# Side-chain substitutions in a minibinder designed against a DUF6968 protein

The target was a DUF6968 family protein from *Longimicrobium* sp. Its site comprised an exposed strand edge, an adjacent helix and nearby loops.

Target sequence: MSEDNFDDRVIAERELEMAGEHPRRVVVRMSVPVRVADGEWGCPFQIRGAGDERVRTAYGVDGVQALQLCMEMIRADLGALQRCHRLTWLGEDDLGF

Starting minibinder, 71 residues: MSEEEVEEIVEEVLKNVPDGEVAAAAFEILSRIAKKFGEDIDESYIKVKFKHKGNNYELILDGDDLRILLQ

Structure prediction before any mutation:
């Protein structure tokens, strides 16, 4: 999924705070799952403000599975960031993914 | 990467997974493979086949994207 299609199809965002000498926002963005082939659905996502802003896609056998896998990938990426940074949601370490 | 070790990971993860949790199980399989084999797989193409309750799945990590396919 290209970035120009991604921005128009974002269905959810979560704003996180990354602490440090220069506190900043990290924004998780997810786009609508779409059918890309027979039996293949893609759910694109992006994590902005943390150094890697590429759009990545989770693929599943239907849109629900693609969305579920997308959430797993987001959770793992945020967990990796939390090993090196204080990253919070609404002031808490539990980011809700 | 040893095929036998991958098969052991797949078998262990899939013991009691409900049908609605295959996405989480697939990601757990990948996570265990990454942990066991370290940096050798972080930037490589990975394809793992697994069977769950009569369905043949294929898990593919290709660069930054992750796919679950039904065969």

All structures and outcomes were computed, and none was tested by experiment. Initially, the binder's third strand paired with the target's backbone at Tyr59, while its second helix lay against the target helix bearing Leu69 and Met73. Every substitution was made in the binder, and each design was derived from and compared with the incumbent, the best design up to that point.

## Design 1

Aspartate 64 was changed to glutamate, leucine 66 to lysine, isoleucine 68 to valine and leucine 70 to lysine. On the target, the original residues had contacted Arg54 and Arg56, Leu69 and Met73, Gln65 and Leu69, and marginally Val61, respectively. The design ranked worse and could not be placed reliably. Burying lysine at 66 was a plausible cause, though not an isolated one.

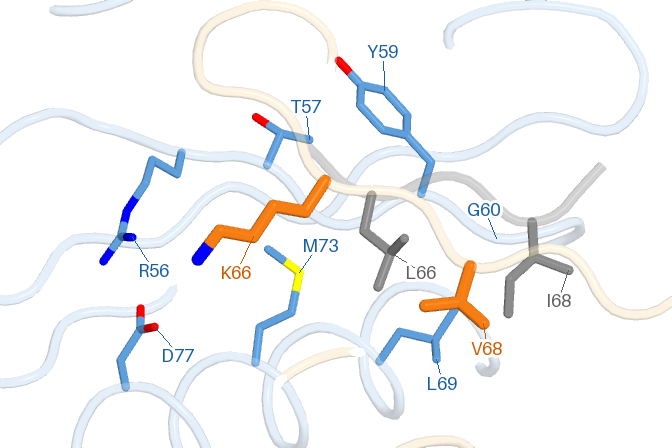
Leucine 66 to lysine and isoleucine 68 to valine, with old side chains gray, new ones orange, and target residues including Tyr59, Leu69 and Met73 blue. These views use one predicted model apiece and draw its polar contacts as dashes; the description keeps to bonds found in a majority of the models.

## Design 2

This design combined phenylalanine 27 to glutamate, tyrosine 57 to phenylalanine, isoleucine 68 to methionine and leucine 69 to histidine. Phe27 and Ile68 had packed against the target helix, Tyr57 had grazed it, and binder Leu69 had met target Glu40. A predicted loss followed, without a dependable binding mode. Charge replacing an aromatic ring near target Glu72 may have contributed.

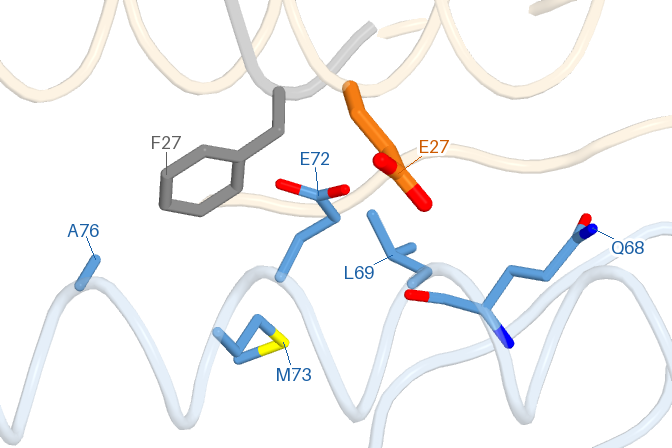
Phenylalanine 27 to glutamate, overlaid on the earlier pose beside target Leu69, Glu72 and Met73.

## Design 3

Aspartate 64, a loop residue salt-bridged to target Arg54 and resting against Arg56, was changed to glycine. The design ranked better and became the incumbent. Gly64 hydrogen-bonded through its backbone to target Arg56, binder Ala24 reached target Glu72, and binder Asp42 paired with target Arg54, albeit near the like-charged Asp52. Glycine's flexibility probably eased the turn into the third strand.

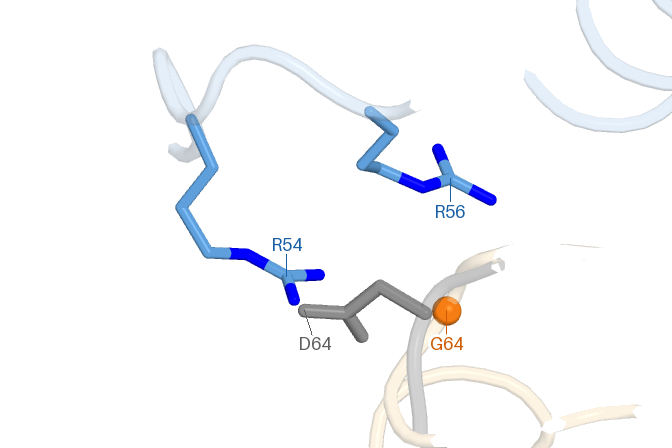
Aspartate 64 to glycine, with target Arg54 and Arg56.

## Design 4

Leucine 70, which brushed target Val61, was changed to arginine. The predicted loss was large, and the binder's placement became uncertain. A long, charged side chain presumably suited this nonpolar neighbour poorly.

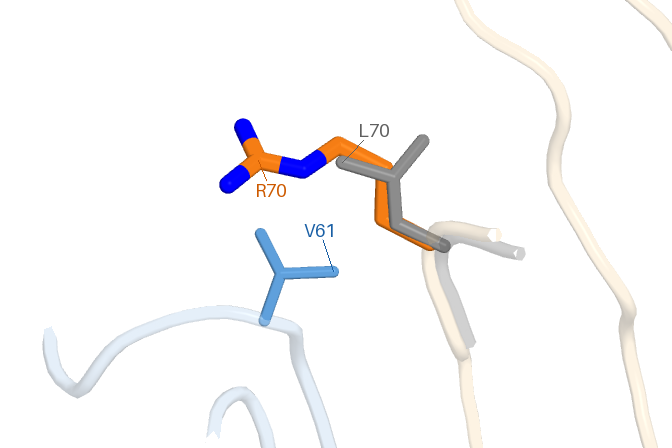
Leucine 70 to arginine, beside target Val61.

## Design 5

Glycine 20, in a loop skimming target Gln68, was changed to leucine. This ranked far worse, yielding no credible complex. The loop may have needed glycine's small size or backbone freedom.

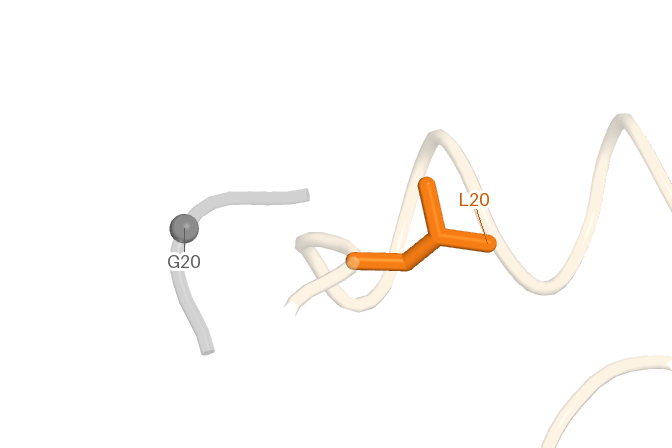
Glycine 20 to leucine, overlaid on the earlier pose, with no target residue close enough to draw.

## Design 6

Isoleucine 68 was changed to arginine. It had shared backbone hydrogen bonding with target Tyr59 and lain against target Gln65 and Leu69. A large predicted loss resulted, with no reliable arrangement of the chains, probably because a bulky charge could not fit this sheltered position.

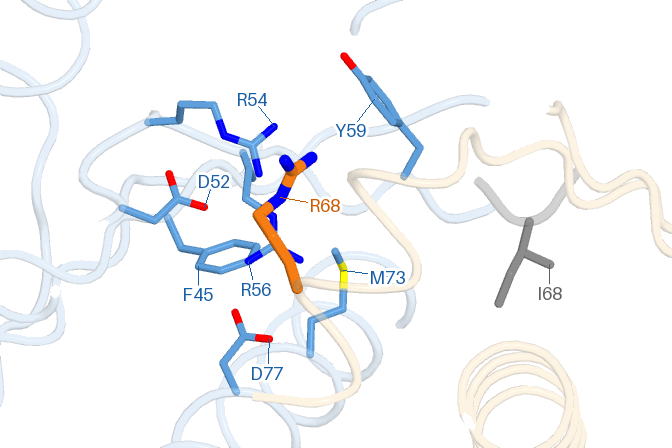
Isoleucine 68 to arginine, overlaid on the earlier pose, with target residues including Arg56, Tyr59 and Met73.

## Design 7

Leucine 61, on the second strand and without persistent target contact, was changed to arginine. The result was a predicted gain, and the substitution was retained. Arg61 made no persistent contact either, while binder Asp42 left both target Asp52 and Arg54. These contacts did not explain the gain.

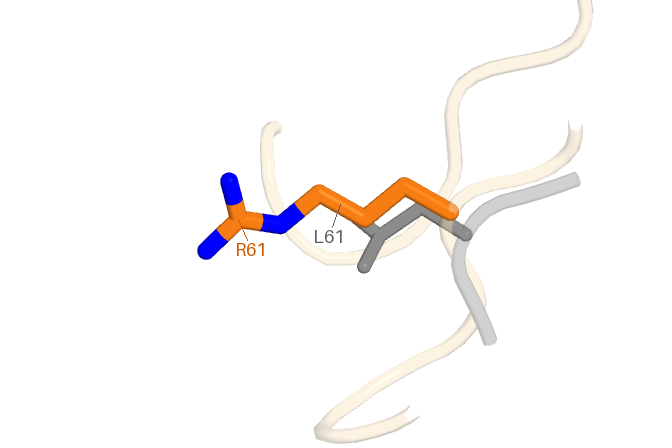
Leucine 61 to arginine, with no target residue within drawing range.

## Design 8

Isoleucine 68, seated against target Gln65 and Leu69, was changed to leucine. The design ranked far worse. Leu68 kept the same partners, but binder Leu66 lost contact with target Leu69, suggesting that moving the side-chain branch disturbed neighbouring packing.

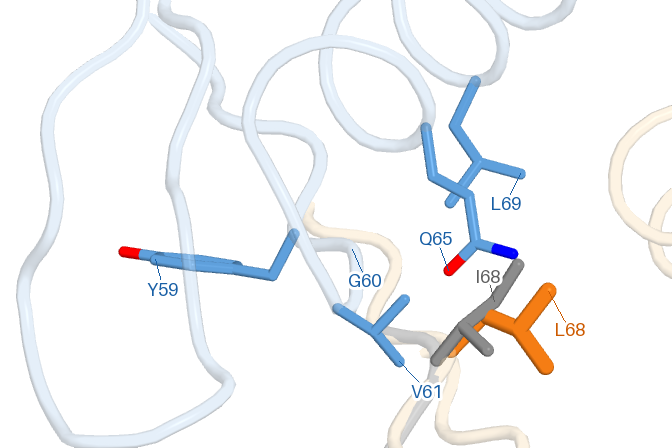
Isoleucine 68 to leucine, with target Tyr59, Gln65 and Leu69.

## Design 9

Phenylalanine 27, then covering target Glu72, Met73 and Ala76, was changed to isoleucine. The ranking was essentially unchanged, and the incumbent stayed. Ile27 exchanged target Ala76 for target Leu69, while binder Leu69 left target Glu40. Either hydrophobic residue apparently served this helix face.

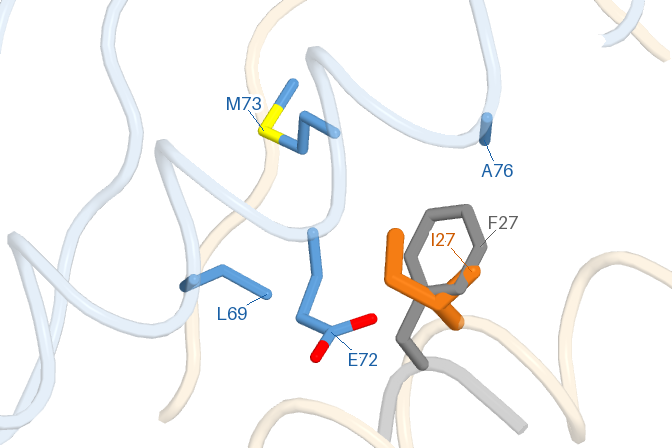
Phenylalanine 27 to isoleucine, with target Leu69, Glu72, Met73 and Ala76.

## Design 10

Phenylalanine 27 to isoleucine was combined with isoleucine 68 to leucine, replacing residues that lay against the target helix. The pair ranked better and was carried forward. Ile27 contacted target Leu69, Glu72 and Met73, while Leu68 kept target Tyr59 and Gln65 but released target Leu69. Binder Leu69 and Leu70 gained packing against target Gly60 and Val61, respectively.

Neither substitution had helped alone, so their effects were coupled. By covering target Leu69, Ile27 may have let the strand settle differently around Leu68.

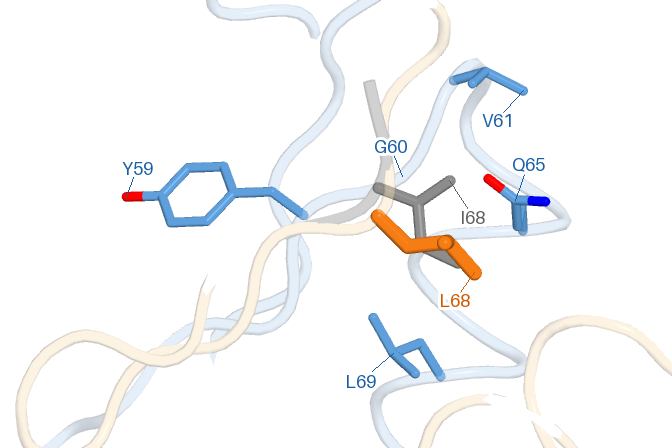
Isoleucine 68 to leucine, with target Tyr59, Gly60, Val61, Gln65 and Leu69.

## Design 11

Leucine 70, now packed against target Val61, was again changed to arginine. This brought a predicted loss. Arg70 only grazed the valine, consistent with the removal of a useful hydrophobic contact.

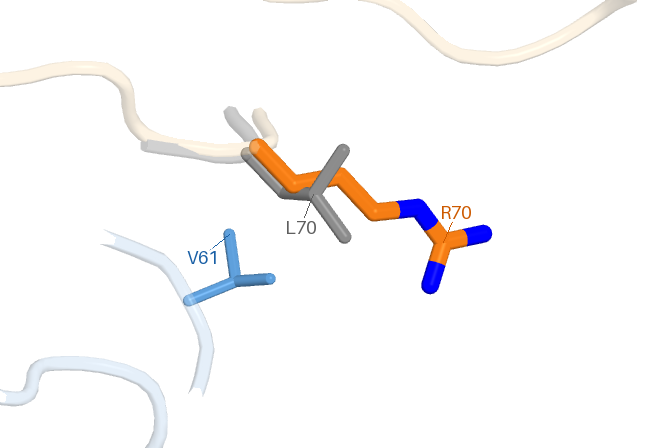
Leucine 70 to arginine, with target Val61.

## Design 12

Lysine 47, a first-strand residue lacking stable target contact, was changed to proline. The design ranked far worse. Pro47 also lacked a partner, and binder Leu69 lost target Gly60. Having no amide hydrogen, proline probably distorted the binder's own sheet.

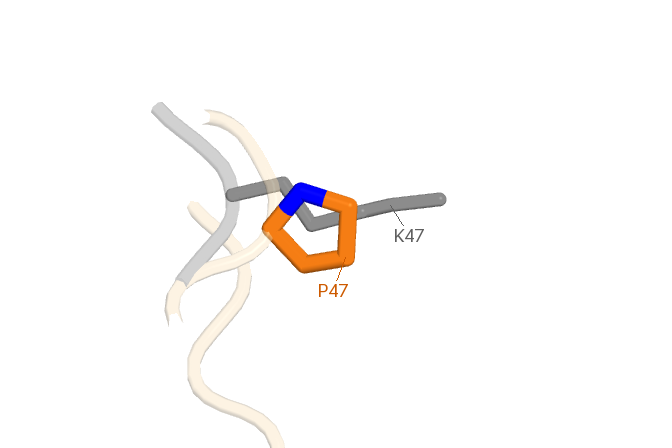
Lysine 47 to proline, with no target residue near enough to show.

## Design 13

Alanine 26 was changed to serine, arginines 61 and 67 to glutamate, and leucine 68 to aspartate. Ala26 had brushed target Leu69, Arg61 had approached target Arg56, Arg67 had salt-bridged target Glu40, and Leu68 had met target Tyr59 and Gln65. The predicted loss was large, with no trustworthy placement. Repulsion at 67 and buried charge at 68 were plausible but inseparable causes.

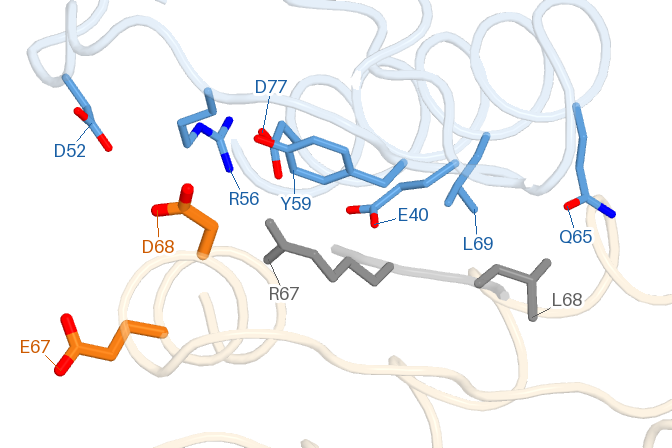
Leucine 68 to aspartate and arginine 67 to glutamate, overlaid on the earlier pose, with target Glu40, Tyr59 and Gln65.

## Design 14

Serine 31, on the second helix without a regular target partner, was changed to glutamine. It ranked about level and was not adopted. Gln31 just reached target Ala76, apparently too lightly to matter.

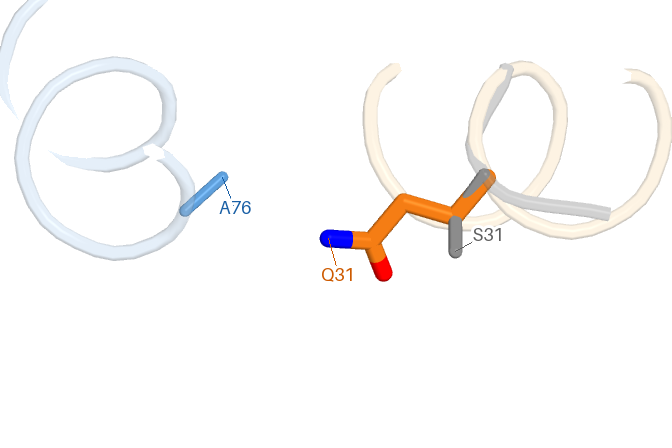
Serine 31 to glutamine, beside target Ala76.

## Design 15

Glycine 64 to glutamate accompanied leucine 69 to lysine. The glycine had lightly touched target Arg54, Arg56 and Met73, and the leucine had covered target Glu40, Tyr59 and Gly60. The combination ranked worse. Glu64 salt-bridged target Arg54 and leaned on Arg56, but Lys69 merely grazed target Val61, against which binder Leu70 no longer packed. The new bridge seemingly could not offset the lost packing or flexibility.

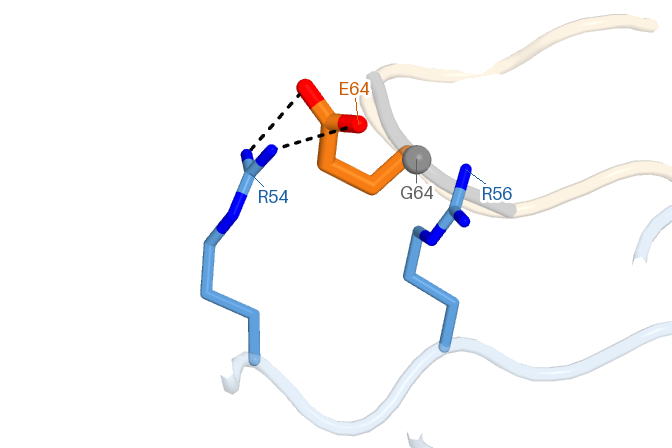
Glycine 64 to glutamate, with target Arg54 and Arg56.

## Design 16

Aspartate 19 was changed to glutamate, serine 31 to glutamine, lysine 51 to glutamate and leucine 66 to valine. Only Leu66 had held steady contacts, hydrogen-bonding to the target backbone at Thr57 and Tyr59 and touching target Leu69 and Met73. A predicted gain made this the incumbent. Val66 preserved those contacts, Gln31 brushed target Ala76, and neither glutamate found a target partner. Valine's preference for strands may have helped, but no single substitution could be credited.

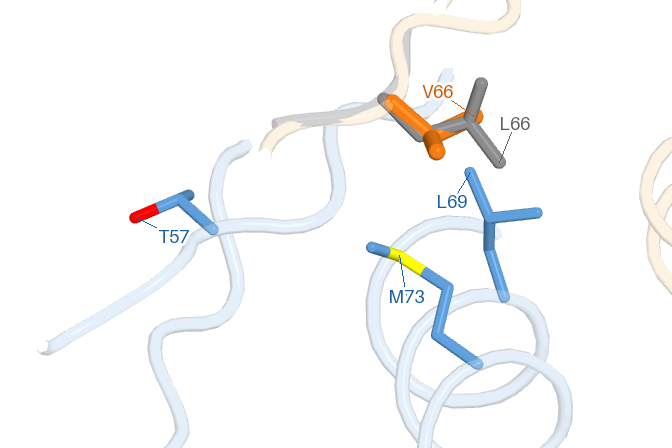
Leucine 66 to valine, with target Thr57, Leu69 and Met73.

## Design 17

Alanine 23 to threonine was paired with arginine 67 to proline. Ala23 had nestled against target Gln68 and Leu69, and Arg67 had engaged target Glu40 and Tyr59. The design ranked far worse and lacked a convincing docked structure. Crowding at 23, strand disruption or the missing salt bridge could each have contributed.

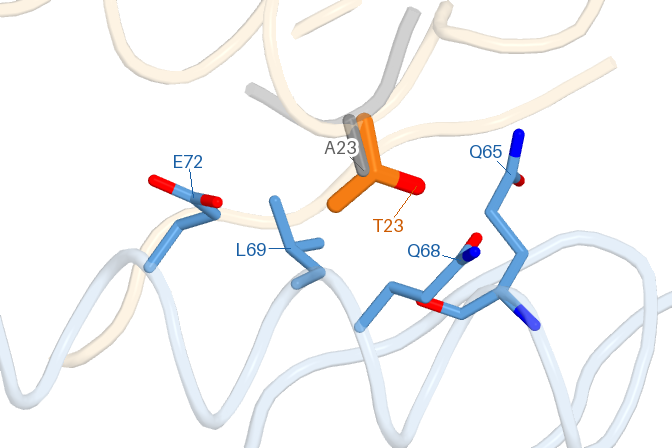
Alanine 23 to threonine, overlaid on the earlier pose, with target Gln65, Gln68, Leu69 and Glu72.

## Design 18

Leucine 69, lying over target Glu40 and Gly60, was changed to tyrosine. A large predicted loss ensued. Tyr69 retained only target Glu40, and binder Gly64 lost its hydrogen bond to target Arg56, suggesting that the larger ring displaced the strand.

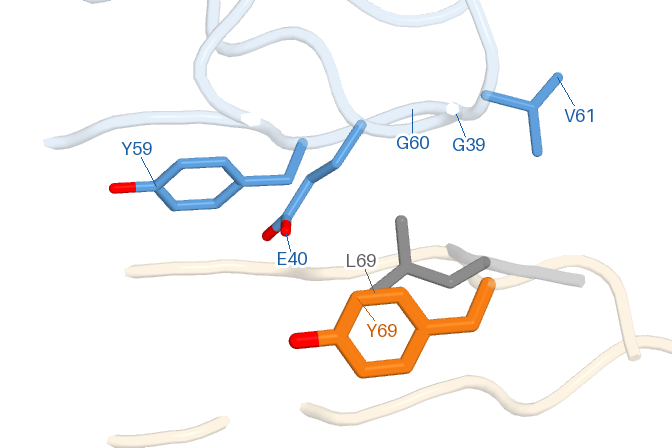
Leucine 69 to tyrosine, with target Glu40, Tyr59 and Gly60.

## Design 19

Glycine 64 to aspartate was combined with leucine 69 to tyrosine. The glycine had hydrogen-bonded to target Arg56, and the leucine had contacted target Glu40 and Gly60. This ranked far worse. Asp64 kept the hydrogen bond and salt-bridged target Arg54, but Tyr69 only skimmed target Val61. Tyrosine, already costly alone, probably accounted for much of the loss.

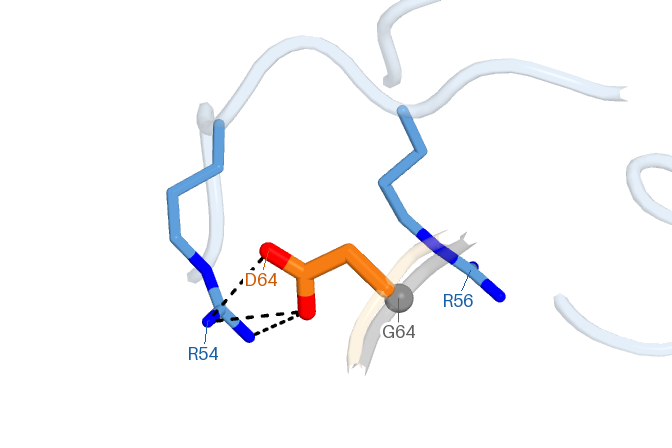
Glycine 64 to aspartate, with target Arg54 and Arg56.

## The resulting binder and the target's preferences

Design 16 was the best overall, ranking far better than the start, with a confidently predicted interface. Its substituted residues were Glu19, Ile27, Gln31, Glu51, Arg61, Gly64, Val66 and Leu68.

Final sequence: MSEEEVEEIVEEVLKNVPEGEVAAAAIEILQRIAKKFGEDIDESYIKVKFEHKGNNYELIRDGGDVRLLLQ

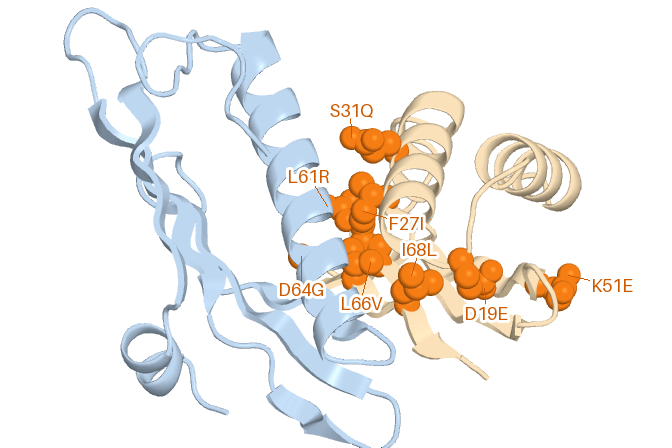
The final complex, with the target pale blue, the binder pale orange and side chains differing from the start as orange spheres.

The predictions favored a binder strand paired with target Thr57 and Tyr59, entered through glycine at 64 and carrying aliphatic side chains at 66, 68, 69 and 70. Along it, Asp65 hydrogen-bonded to target Thr57 and Arg67 complemented target Glu40. On the binder helix, small Ala23 and Ala24 and a hydrophobic residue at 27 met the target helix. Positions 27 and 68 were best chosen together, since leucine at 68 helped only alongside isoleucine at 27.

The predictions disfavored charge at binder positions 68 and 70, tyrosine at 69, leucine in place of Gly20 and proline within the strands. Designs with an acidic residue at 64 also ranked below their glycine counterparts, even when it salt-bridged target Arg54.